# Designing an antibody Fv against ribosomal protein L29

The target is 50S ribosomal protein L29 from Thermoplasma: MVKIMNDKMKELVRLSSESSALDRDIIEKQLEIKKRIMRVSGLISLYRIKKGSDPPVELLKIRDRLFNEYMKK

The starting Fv, numbered sequentially along its heavy (H:) and light (L:) chains, is: VH: EVQLVQSGAEVKKPGESLKISCQAFGYSFTSYLIEWIRQMPGQGLEWIGLIVPSYDLTNYNENFKGQATLSADKSSSTAYLQWSSLKASDTAMYFCARSGYIDSDDPDVDYWGQGTMVTVSS VL: DVVMTQTPLSLPVTPGEPASISCTSGQSRLNFLDDSFRHWYLQKPGQSPKLLIYKDSNRASGVPDRFSGSGSGTDFTLKISRVEAEDVGVYFCSQSSITTSTFGQGTKLEIK

The two are predicted to dock like this:
Amino acid sequence: MVKIMNDKMKELVRLSSESSALDRDIIEKQLEIKKRIMRVSGLISLYRIKKGSDPPVELLKIRDRLFNEYMKK
Amino acid sequence: EVQLVQSGAEVKKPGESLKISCQAFGYSFTSYLIEWIRQMPGQGLEWIGLIVPSYDLTNYNENFKGQATLSADKSSSTAYLQWSSLKASDTAMYFCARSGYIDSDDPDVDYWGQGTMVTVSS
Amino acid sequence: DVVMTQTPLSLPVTPGEPASISCTSGQSRLNFLDDSFRHWYLQKPGQSPKLLIYKDSNRASGVPDRFSGSGSGTDFTLKISRVEAEDVGVYFCSQSSITTSTFGQGTKLEIK
């Protein structure tokens, strides 16, 4: 997941060097979504450490939704 | 009208325990985090820890592990800070604050309680 | 162990003049493992801190547009285009993740 998100961000940055200032806004939005995915991943990790089990599926669904949003064109 | 209302000021002696309440209004308590911050007189802000009420998860500043305990009562939308053995150096204003959940547009540490002054003196 | 370095610590300003406060967060916003956001707070005398700017550059509700924020790499800055008497207080920068929040030392802004 992290490698896929990193590869997409590298592509967006590369494309923005050939386009308008509007692409900077897209990059900033994508960076924010990526940070939210990393925050969900941090909470999942904390849950596993403190509870010794996998978190409720709701938390995993939130991460999946944010990843799908990050990967939309 | 998000609001966090804290319990009143306390005067304590060294060795006594403390329990501060922070009641949330105007939002869904289990959809947000509660953070605790203190401010010694004339000094800056010192992060104590946070609680995730929906999962009863806590994380603490390493300096306060073993002294501070965070808890929450979802039925009353109230978070608590407990301190088991107070020292004079624990004299401070204690704040609770709301933080956005993982998929919220709301910022972290966006609304603060009014503060609870705790004075620890012999 | 994230260290927030805030400068200046004391900021005397003539009313109507601009002011600038800077923080170094110690983590780049492009770090793929970074889950933190950066914010600014104002604590007026006798009050709780109040959010001014969140996620580098977004003004909180009710904050005048003379306040602006920006970020670049590990640095972020609060600017006040024209200081007013009501802006007196202590300004704190912060960095927050899902598990931890950290605050700068504070900048005391006062009218000279």

Every structure and binding outcome we discuss comes from computation, not from measurement.

## CDR-L1, CDR-H2 and CDR-L3

With leucine in place of L:Arg29 and glutamate in place of L:Asn31, the target is predicted to be engaged about as well as by the parent, meaning the best design so far. Neither CDR-L1 position touches the target steadily, before or after, which may explain the tolerance. We keep the starting design.

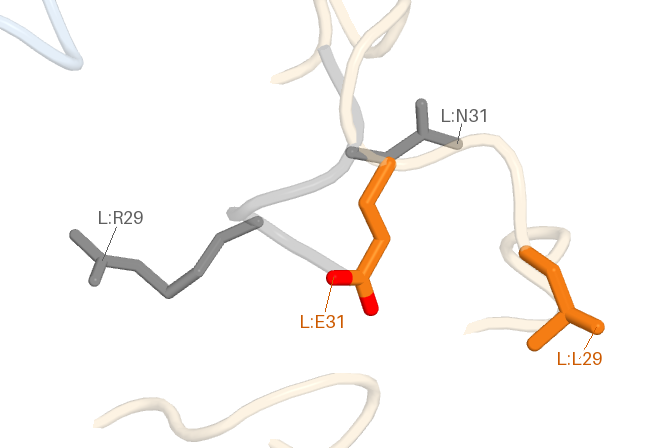
Leucine at L:29 and glutamate at L:31, with old side chains gray and new ones orange; target residues, blue in the close-ups, are too distant to appear here. The close-ups each come from a single predicted structure, whose polar contacts are dashed; a bond that most other predictions lack is treated as absent in the text.

With serine in place of H:Tyr55, glycine in place of H:Leu57, alanine in place of H:Thr58 and phenylalanine in place of L:Ile98, predicted binding is far worse than the parent's. No reliable pose emerges. In the parent, H:Tyr55 lies against the target's Tyr47, Pro56 and Leu59, and H:Leu57 against Leu46, Tyr47, Lys50 and Lys51. Shrinking both plausibly strips away hydrophobic packing, though phenylalanine might also crowd Arg39, Gly42 and Leu43.

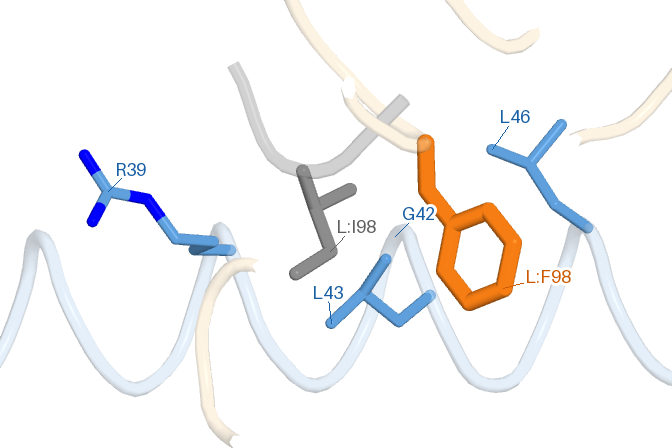
Phenylalanine in place of L:Ile98, with target Arg39, Gly42, Leu43 and Leu46.

Tyrosine in place of L:Phe37 likely makes the Fv a tighter binder than the parent. The ring still rests against the target's Glu32, Lys35 and Arg39, and now there is a hydrogen bond to Glu32. A hydroxyl seems well suited to such charged surroundings. This design becomes the parent.

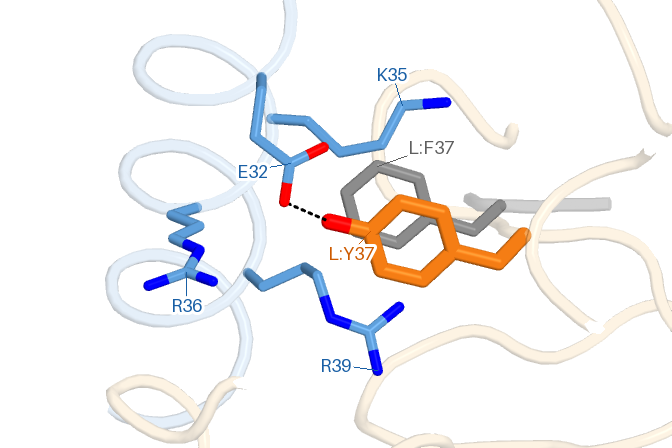
Tyrosine in place of L:Phe37, with target Glu32, Lys35, Arg36 and Arg39.

## CDR-H3 and CDR-H2

Given proline in place of H:Ser104, the design is expected to fall far short of the parent in binding. Serine only grazes the target's Arg36, while proline presses against Glu32, Ile33 and Arg36. But the salt bridges from H:Asp103 to Arg65 and H:Asp105 to Arg36 disappear, as does H:Tyr55's backbone hydrogen bond to Lys51. Proline restricts the backbone and may seat this CDR-H3 less favorably.

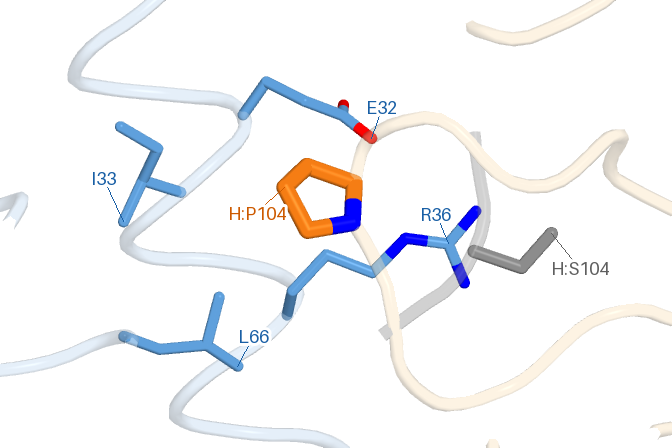
Proline in place of H:Ser104, with target Glu32, Ile33, Arg36 and Leu66.

The predicted effect on binding of tryptophan in place of both H:Asn59 and H:Asp105 is strongly negative. The parent's asparagine touches the target's Leu46, and its aspartate pairs with Arg36. The new complex is too uncertain to read, so we can only suspect that one or both bulky rings fit poorly.

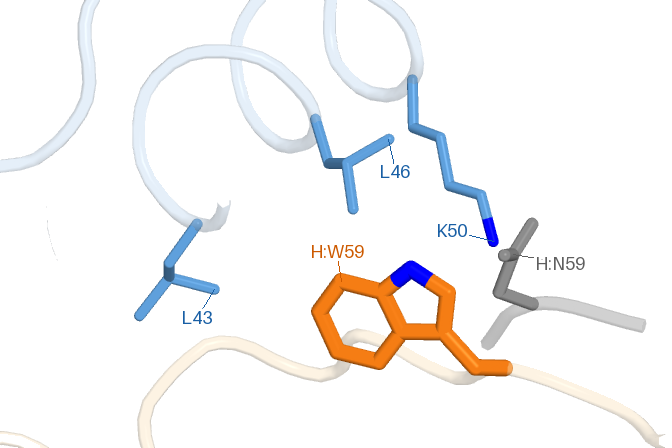
Tryptophan in place of H:Asn59, with target Leu43, Leu46 and Lys50.

With aspartate in place of H:Tyr55, asparagine in place of H:Leu57, tryptophan in place of H:Thr58 and tryptophan in place of L:Ser96, the target is predicted to be engaged far worse than by the parent. Again we have no dependable pose. Polar groups probably suit the patch around the target's Tyr47 badly, but the tryptophans could contribute, especially as L:Ser96 makes a backbone hydrogen bond with Arg39 in the parent.

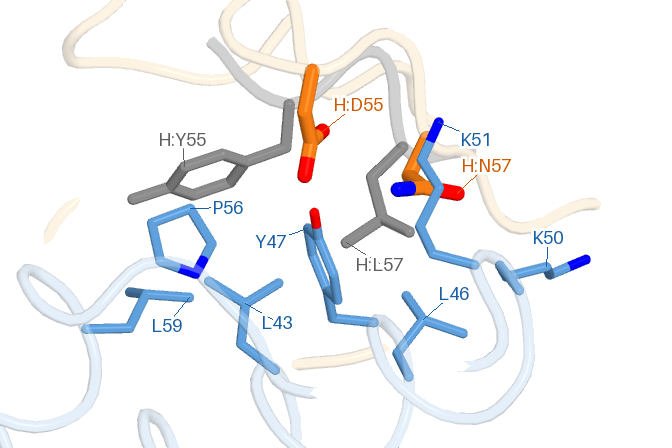
Asparagine at H:57 and aspartate at H:55 on the parent's pose, with target Leu46, Tyr47, Lys50, Lys51, Pro56 and Leu59.

## The light chain around target Glu32 and Lys35

With glutamate in place of L:Lys55, modelled binding is on par with the parent's. The CDR-L2 lysine pairs with the target's Glu32 but sits near the like-charged Arg36. Glutamate pairs with Lys35 instead, so this mixed patch apparently offers either charge a partner. Other contacts rearrange, including loss of the H:Asp103 bridge to Arg65, and we keep the parent.

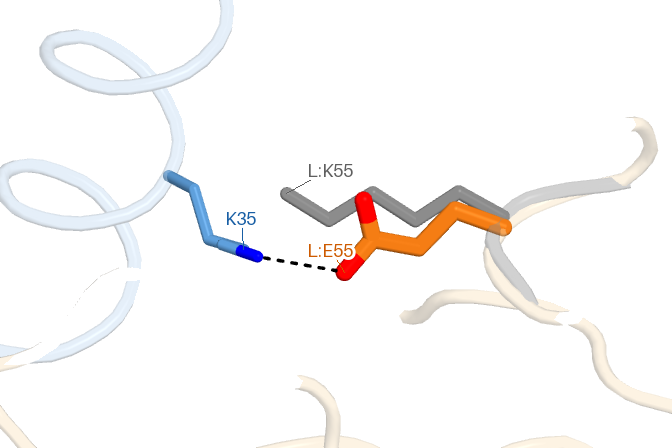
Glutamate in place of L:Lys55, with target Lys35.

Asparagine in place of L:Tyr37 likely makes the Fv neither tighter nor looser in binding. The ring's packing and its hydrogen bond to Glu32 are gone, and asparagine only brushes Lys35 and Arg39. L:Asp34 gains a backbone hydrogen bond with Lys35, which may compensate. The tyrosine stays, though it appears replaceable.

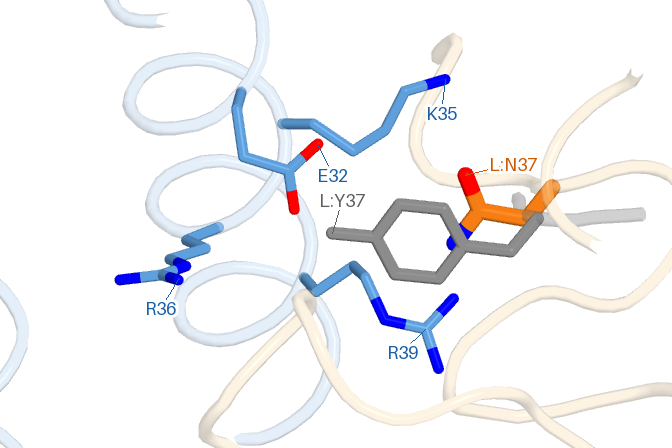
Asparagine in place of L:Tyr37, with target Glu32, Lys35, Arg36 and Arg39.

Given phenylalanine in place of L:Tyr37 and valine in place of L:Ile98, the design is expected to fall short of the parent. Valine keeps isoleucine's contacts with Arg39, Gly42 and Leu43, while phenylalanine loses touch with Glu32. Having already compared these two rings alone, we suspect the missing hydroxyl. Together with the asparagine result, this suggests that L:37 prefers a polar group.

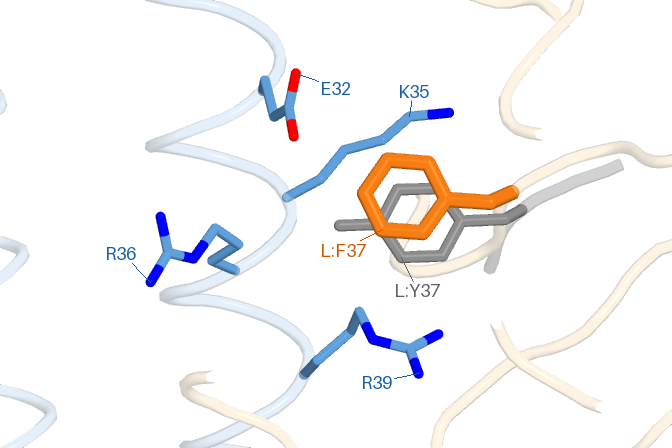
Phenylalanine in place of L:Tyr37, with target Glu32, Lys35, Arg36 and Arg39.

## CDR-H2 and the surrounding loops

The computed effect of phenylalanine in place of H:Tyr55, leucine in place of L:Arg29, threonine in place of L:Ser36 and valine in place of L:Ile98 is roughly neutral. Phenylalanine still covers the target's Tyr47, Pro56 and Leu59, although the hydrogen bond to Lys51 goes, so the ring seems to be what counts here. Threonine preserves the backbone hydrogen bond with Lys35, valine still reaches Arg39 and Leu43, and L:29 remains out of contact. The parent stands.

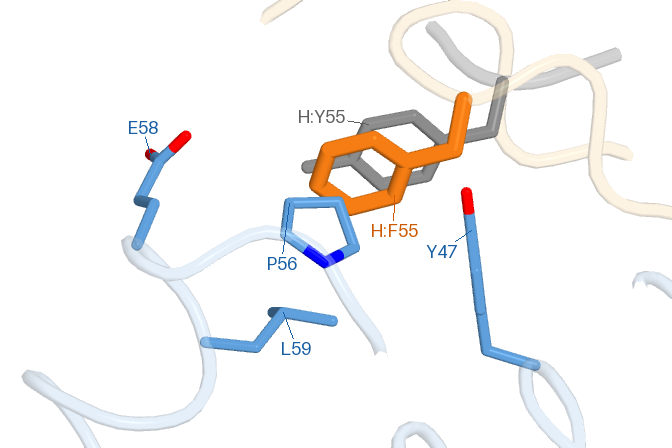
Phenylalanine in place of H:Tyr55, with target Tyr47, Pro56, Glu58 and Leu59.

With phenylalanine in place of H:Tyr55, glycine in place of H:Tyr101, threonine in place of L:Ser36 and valine in place of L:Ile98, the target is predicted to be engaged about as well as by the parent. Phenylalanine and valine preserve the packing. H:101, previously without a steady partner, gains a backbone hydrogen bond with Arg39, while L:36 loses Lys35 and H:Asp105 loses its bridge to Arg36. These shifts may offset one another, and nothing is carried forward.

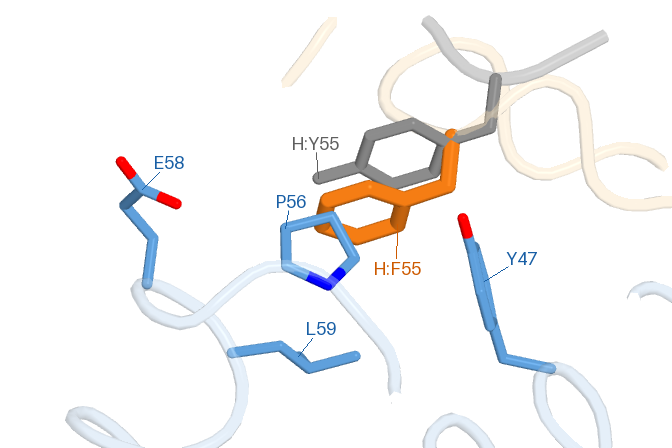
Phenylalanine in place of H:Tyr55, beside target Tyr47, Pro56, Glu58 and Leu59.

With arginine in place of H:Asn59, predicted binding is worse than the parent's. Both side chains touch the target's Leu46, but L:Thr99 now loses that residue, and H:Asp56 loses its backbone hydrogen bond with Lys51. A long, positive side chain near Lys50 may unsettle its neighbors.

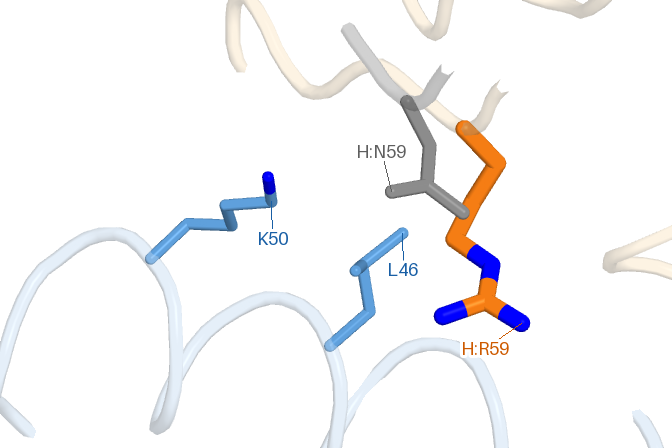
Arginine in place of H:Asn59, with target Leu46 and Lys50.

## CDR-H3 and the light-chain loops

Arginine in place of H:Tyr101, proline in place of H:Ser104, valine in place of H:Asp110 and asparagine in place of L:Ser96 likely make a tighter binder than the parent. Proline now nestles against the target's Arg36, Val40 and Leu66, a more hydrophobic site than it finds as a lone mutation, and H:Asp103 keeps Arg65, though H:Asp105 loses its salt bridge. Asparagine retains the backbone hydrogen bond with Arg39. Neither H:101 nor H:110 contacts the target steadily, but they may reshape the loop. We cannot credit any one mutation, and all four enter the new parent.

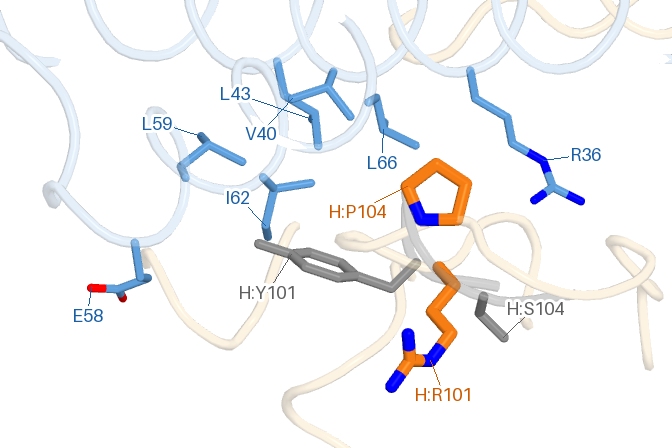
Proline at H:104 and arginine at H:101, with target Arg36, Val40, Leu43, Ile62 and Leu66.

Given serine in place of H:Asp56, asparagine in place of L:Asp35, aspartate in place of L:Ser36 and valine in place of L:Tyr37, the design is expected to fall far short of the parent. The pose shifts: these CDR-L1 residues leave the target's Glu32, Lys35, Met38 and Arg39 for Lys51, which H:56 no longer holds. Changing three adjacent interface residues at once may remove the loop's foothold.

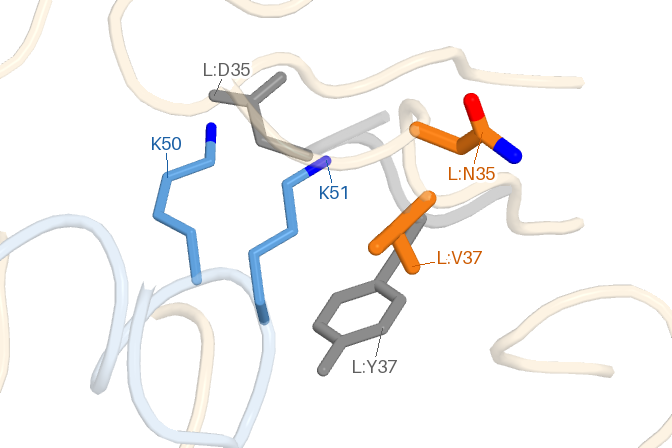
Valine at L:37 and asparagine at L:35, with target Lys50 and Lys51.

The predicted effect of glutamine in place of H:Asp105 and tyrosine in place of L:Asp34 is positive. Glutamine only skims Arg36, giving up a backbone hydrogen bond. Aspartate at L:34 grazes Lys35 and Met38, and tyrosine extends that light touch to Asn6, Met9 and Lys34. Elsewhere, L:Asn96 adds a hydrogen bond to Arg39 and L:Thr99 reaches Leu43, while L:Asp35 and L:Ile98 lose some packing. The gain may be indirect, as these contacts do not clearly explain it. Both mutations join the parent.

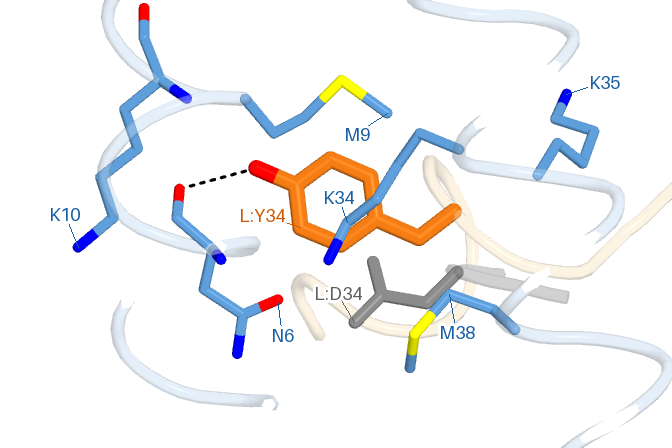
Tyrosine in place of L:Asp34, with target Asn6, Met9, Lys34, Lys35 and Met38.

## CDR-H2 and the target's Tyr47 patch

With aspartate in place of H:Tyr55, phenylalanine in place of H:Leu57, asparagine in place of L:Tyr34 and proline in place of L:Ile98, the target is predicted to be engaged far worse than by the parent. The Fv adopts a different pose. H:55 leaves Tyr47, Pro56 and Leu59, H:57 moves toward Arg39 and Leu43, L:98 crosses to Tyr47 and Lys51, and L:34 comes away. Losing the H:55 ring is a recurring suspect, though never tested alone.

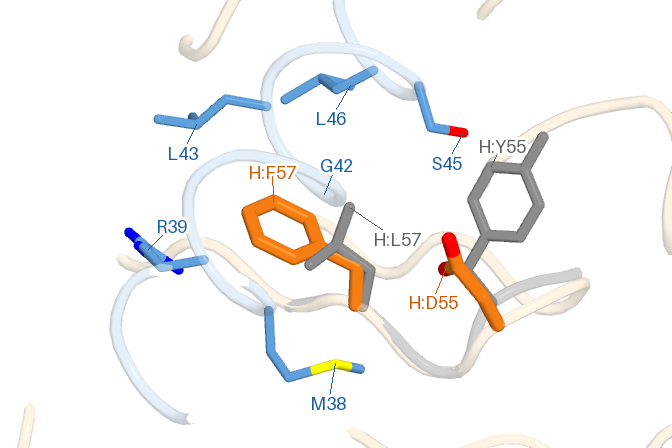
Phenylalanine at H:57 and aspartate at H:55, with target Arg39, Gly42, Leu43, Ser45 and Leu46.

With valine in place of both H:Leu57 and H:Asp103, modelled binding is far worse than the parent's. At H:57, valine still meets Leu46, Tyr47 and Lys50, and adds Lys51. At H:103, it loses the Arg65 salt bridge and most of the contact with Ile62, while L:Asn96 loses its added hydrogen bond to Arg39. H:103 seems the likelier cause, but the bridge alone may not explain it, since the L:55 glutamate design loses it without apparent cost.

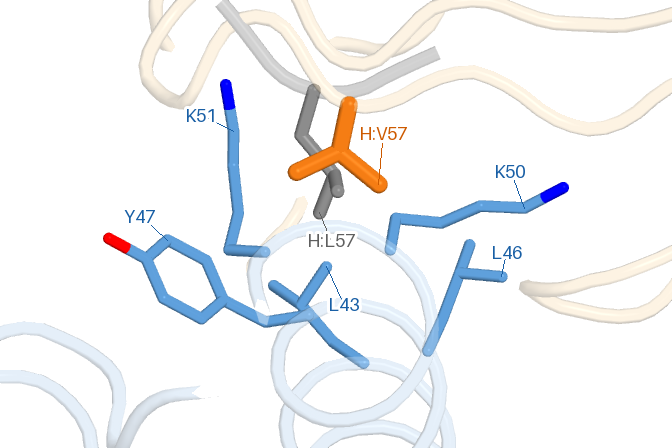
Valine in place of H:Leu57, with target Leu43, Leu46, Tyr47, Lys50 and Lys51.

## The whole interface

The best design carries H:Arg101, H:Pro104, H:Gln105, H:Val110, L:Tyr34, L:Tyr37 and L:Asn96. It has a confidently modelled interface and is predicted to bind far better than the starting Fv.

Its sequence is: VH: EVQLVQSGAEVKKPGESLKISCQAFGYSFTSYLIEWIRQMPGQGLEWIGLIVPSYDLTNYNENFKGQATLSADKSSSTAYLQWSSLKASDTAMYFCARSGRIDPQDPDVVYWGQGTMVTVSS VL: DVVMTQTPLSLPVTPGEPASISCTSGQSRLNFLYDSYRHWYLQKPGQSPKLLIYKDSNRASGVPDRFSGSGSGTDFTLKISRVEAEDVGVYFCSQNSITTSTFGQGTKLEIK

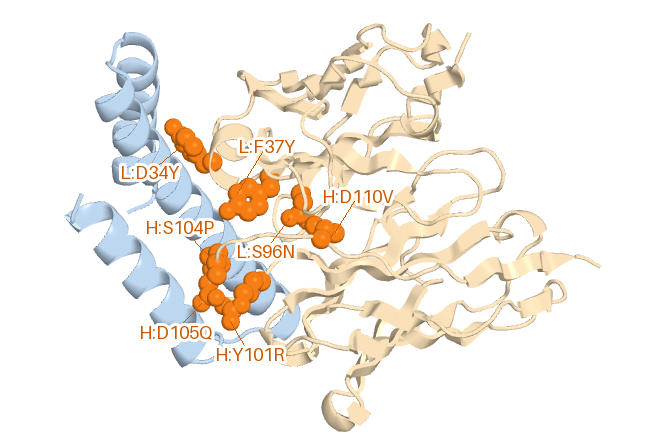
The final complex, with the target pale blue, the Fv pale orange and side chains that differ from the start as orange spheres.

So what does this target want? Over its Leu43, Leu46, Tyr47, Pro56 and Leu59, the predictions favor hydrophobic cover: an aromatic ring at H:55, leucine at H:57, and isoleucine or valine at L:98. Around Glu32, Lys35 and Arg39, they favor polar partners, with tyrosine or asparagine at L:37, either charge at L:55, and hydrogen bonds from L:35, L:36 and L:96. In CDR-H3, they favor keeping H:Asp103 beside Ile62 and Arg65, and accept H:Pro104 against Val40 and Leu66 when its companion mutations are present.

They argue against proline at H:104 on its own and against long or bulky side chains at H:59. With less certainty about individual causes, they also discourage small or polar residues at H:55 and H:57, and rewriting L:35 through L:37 all at once.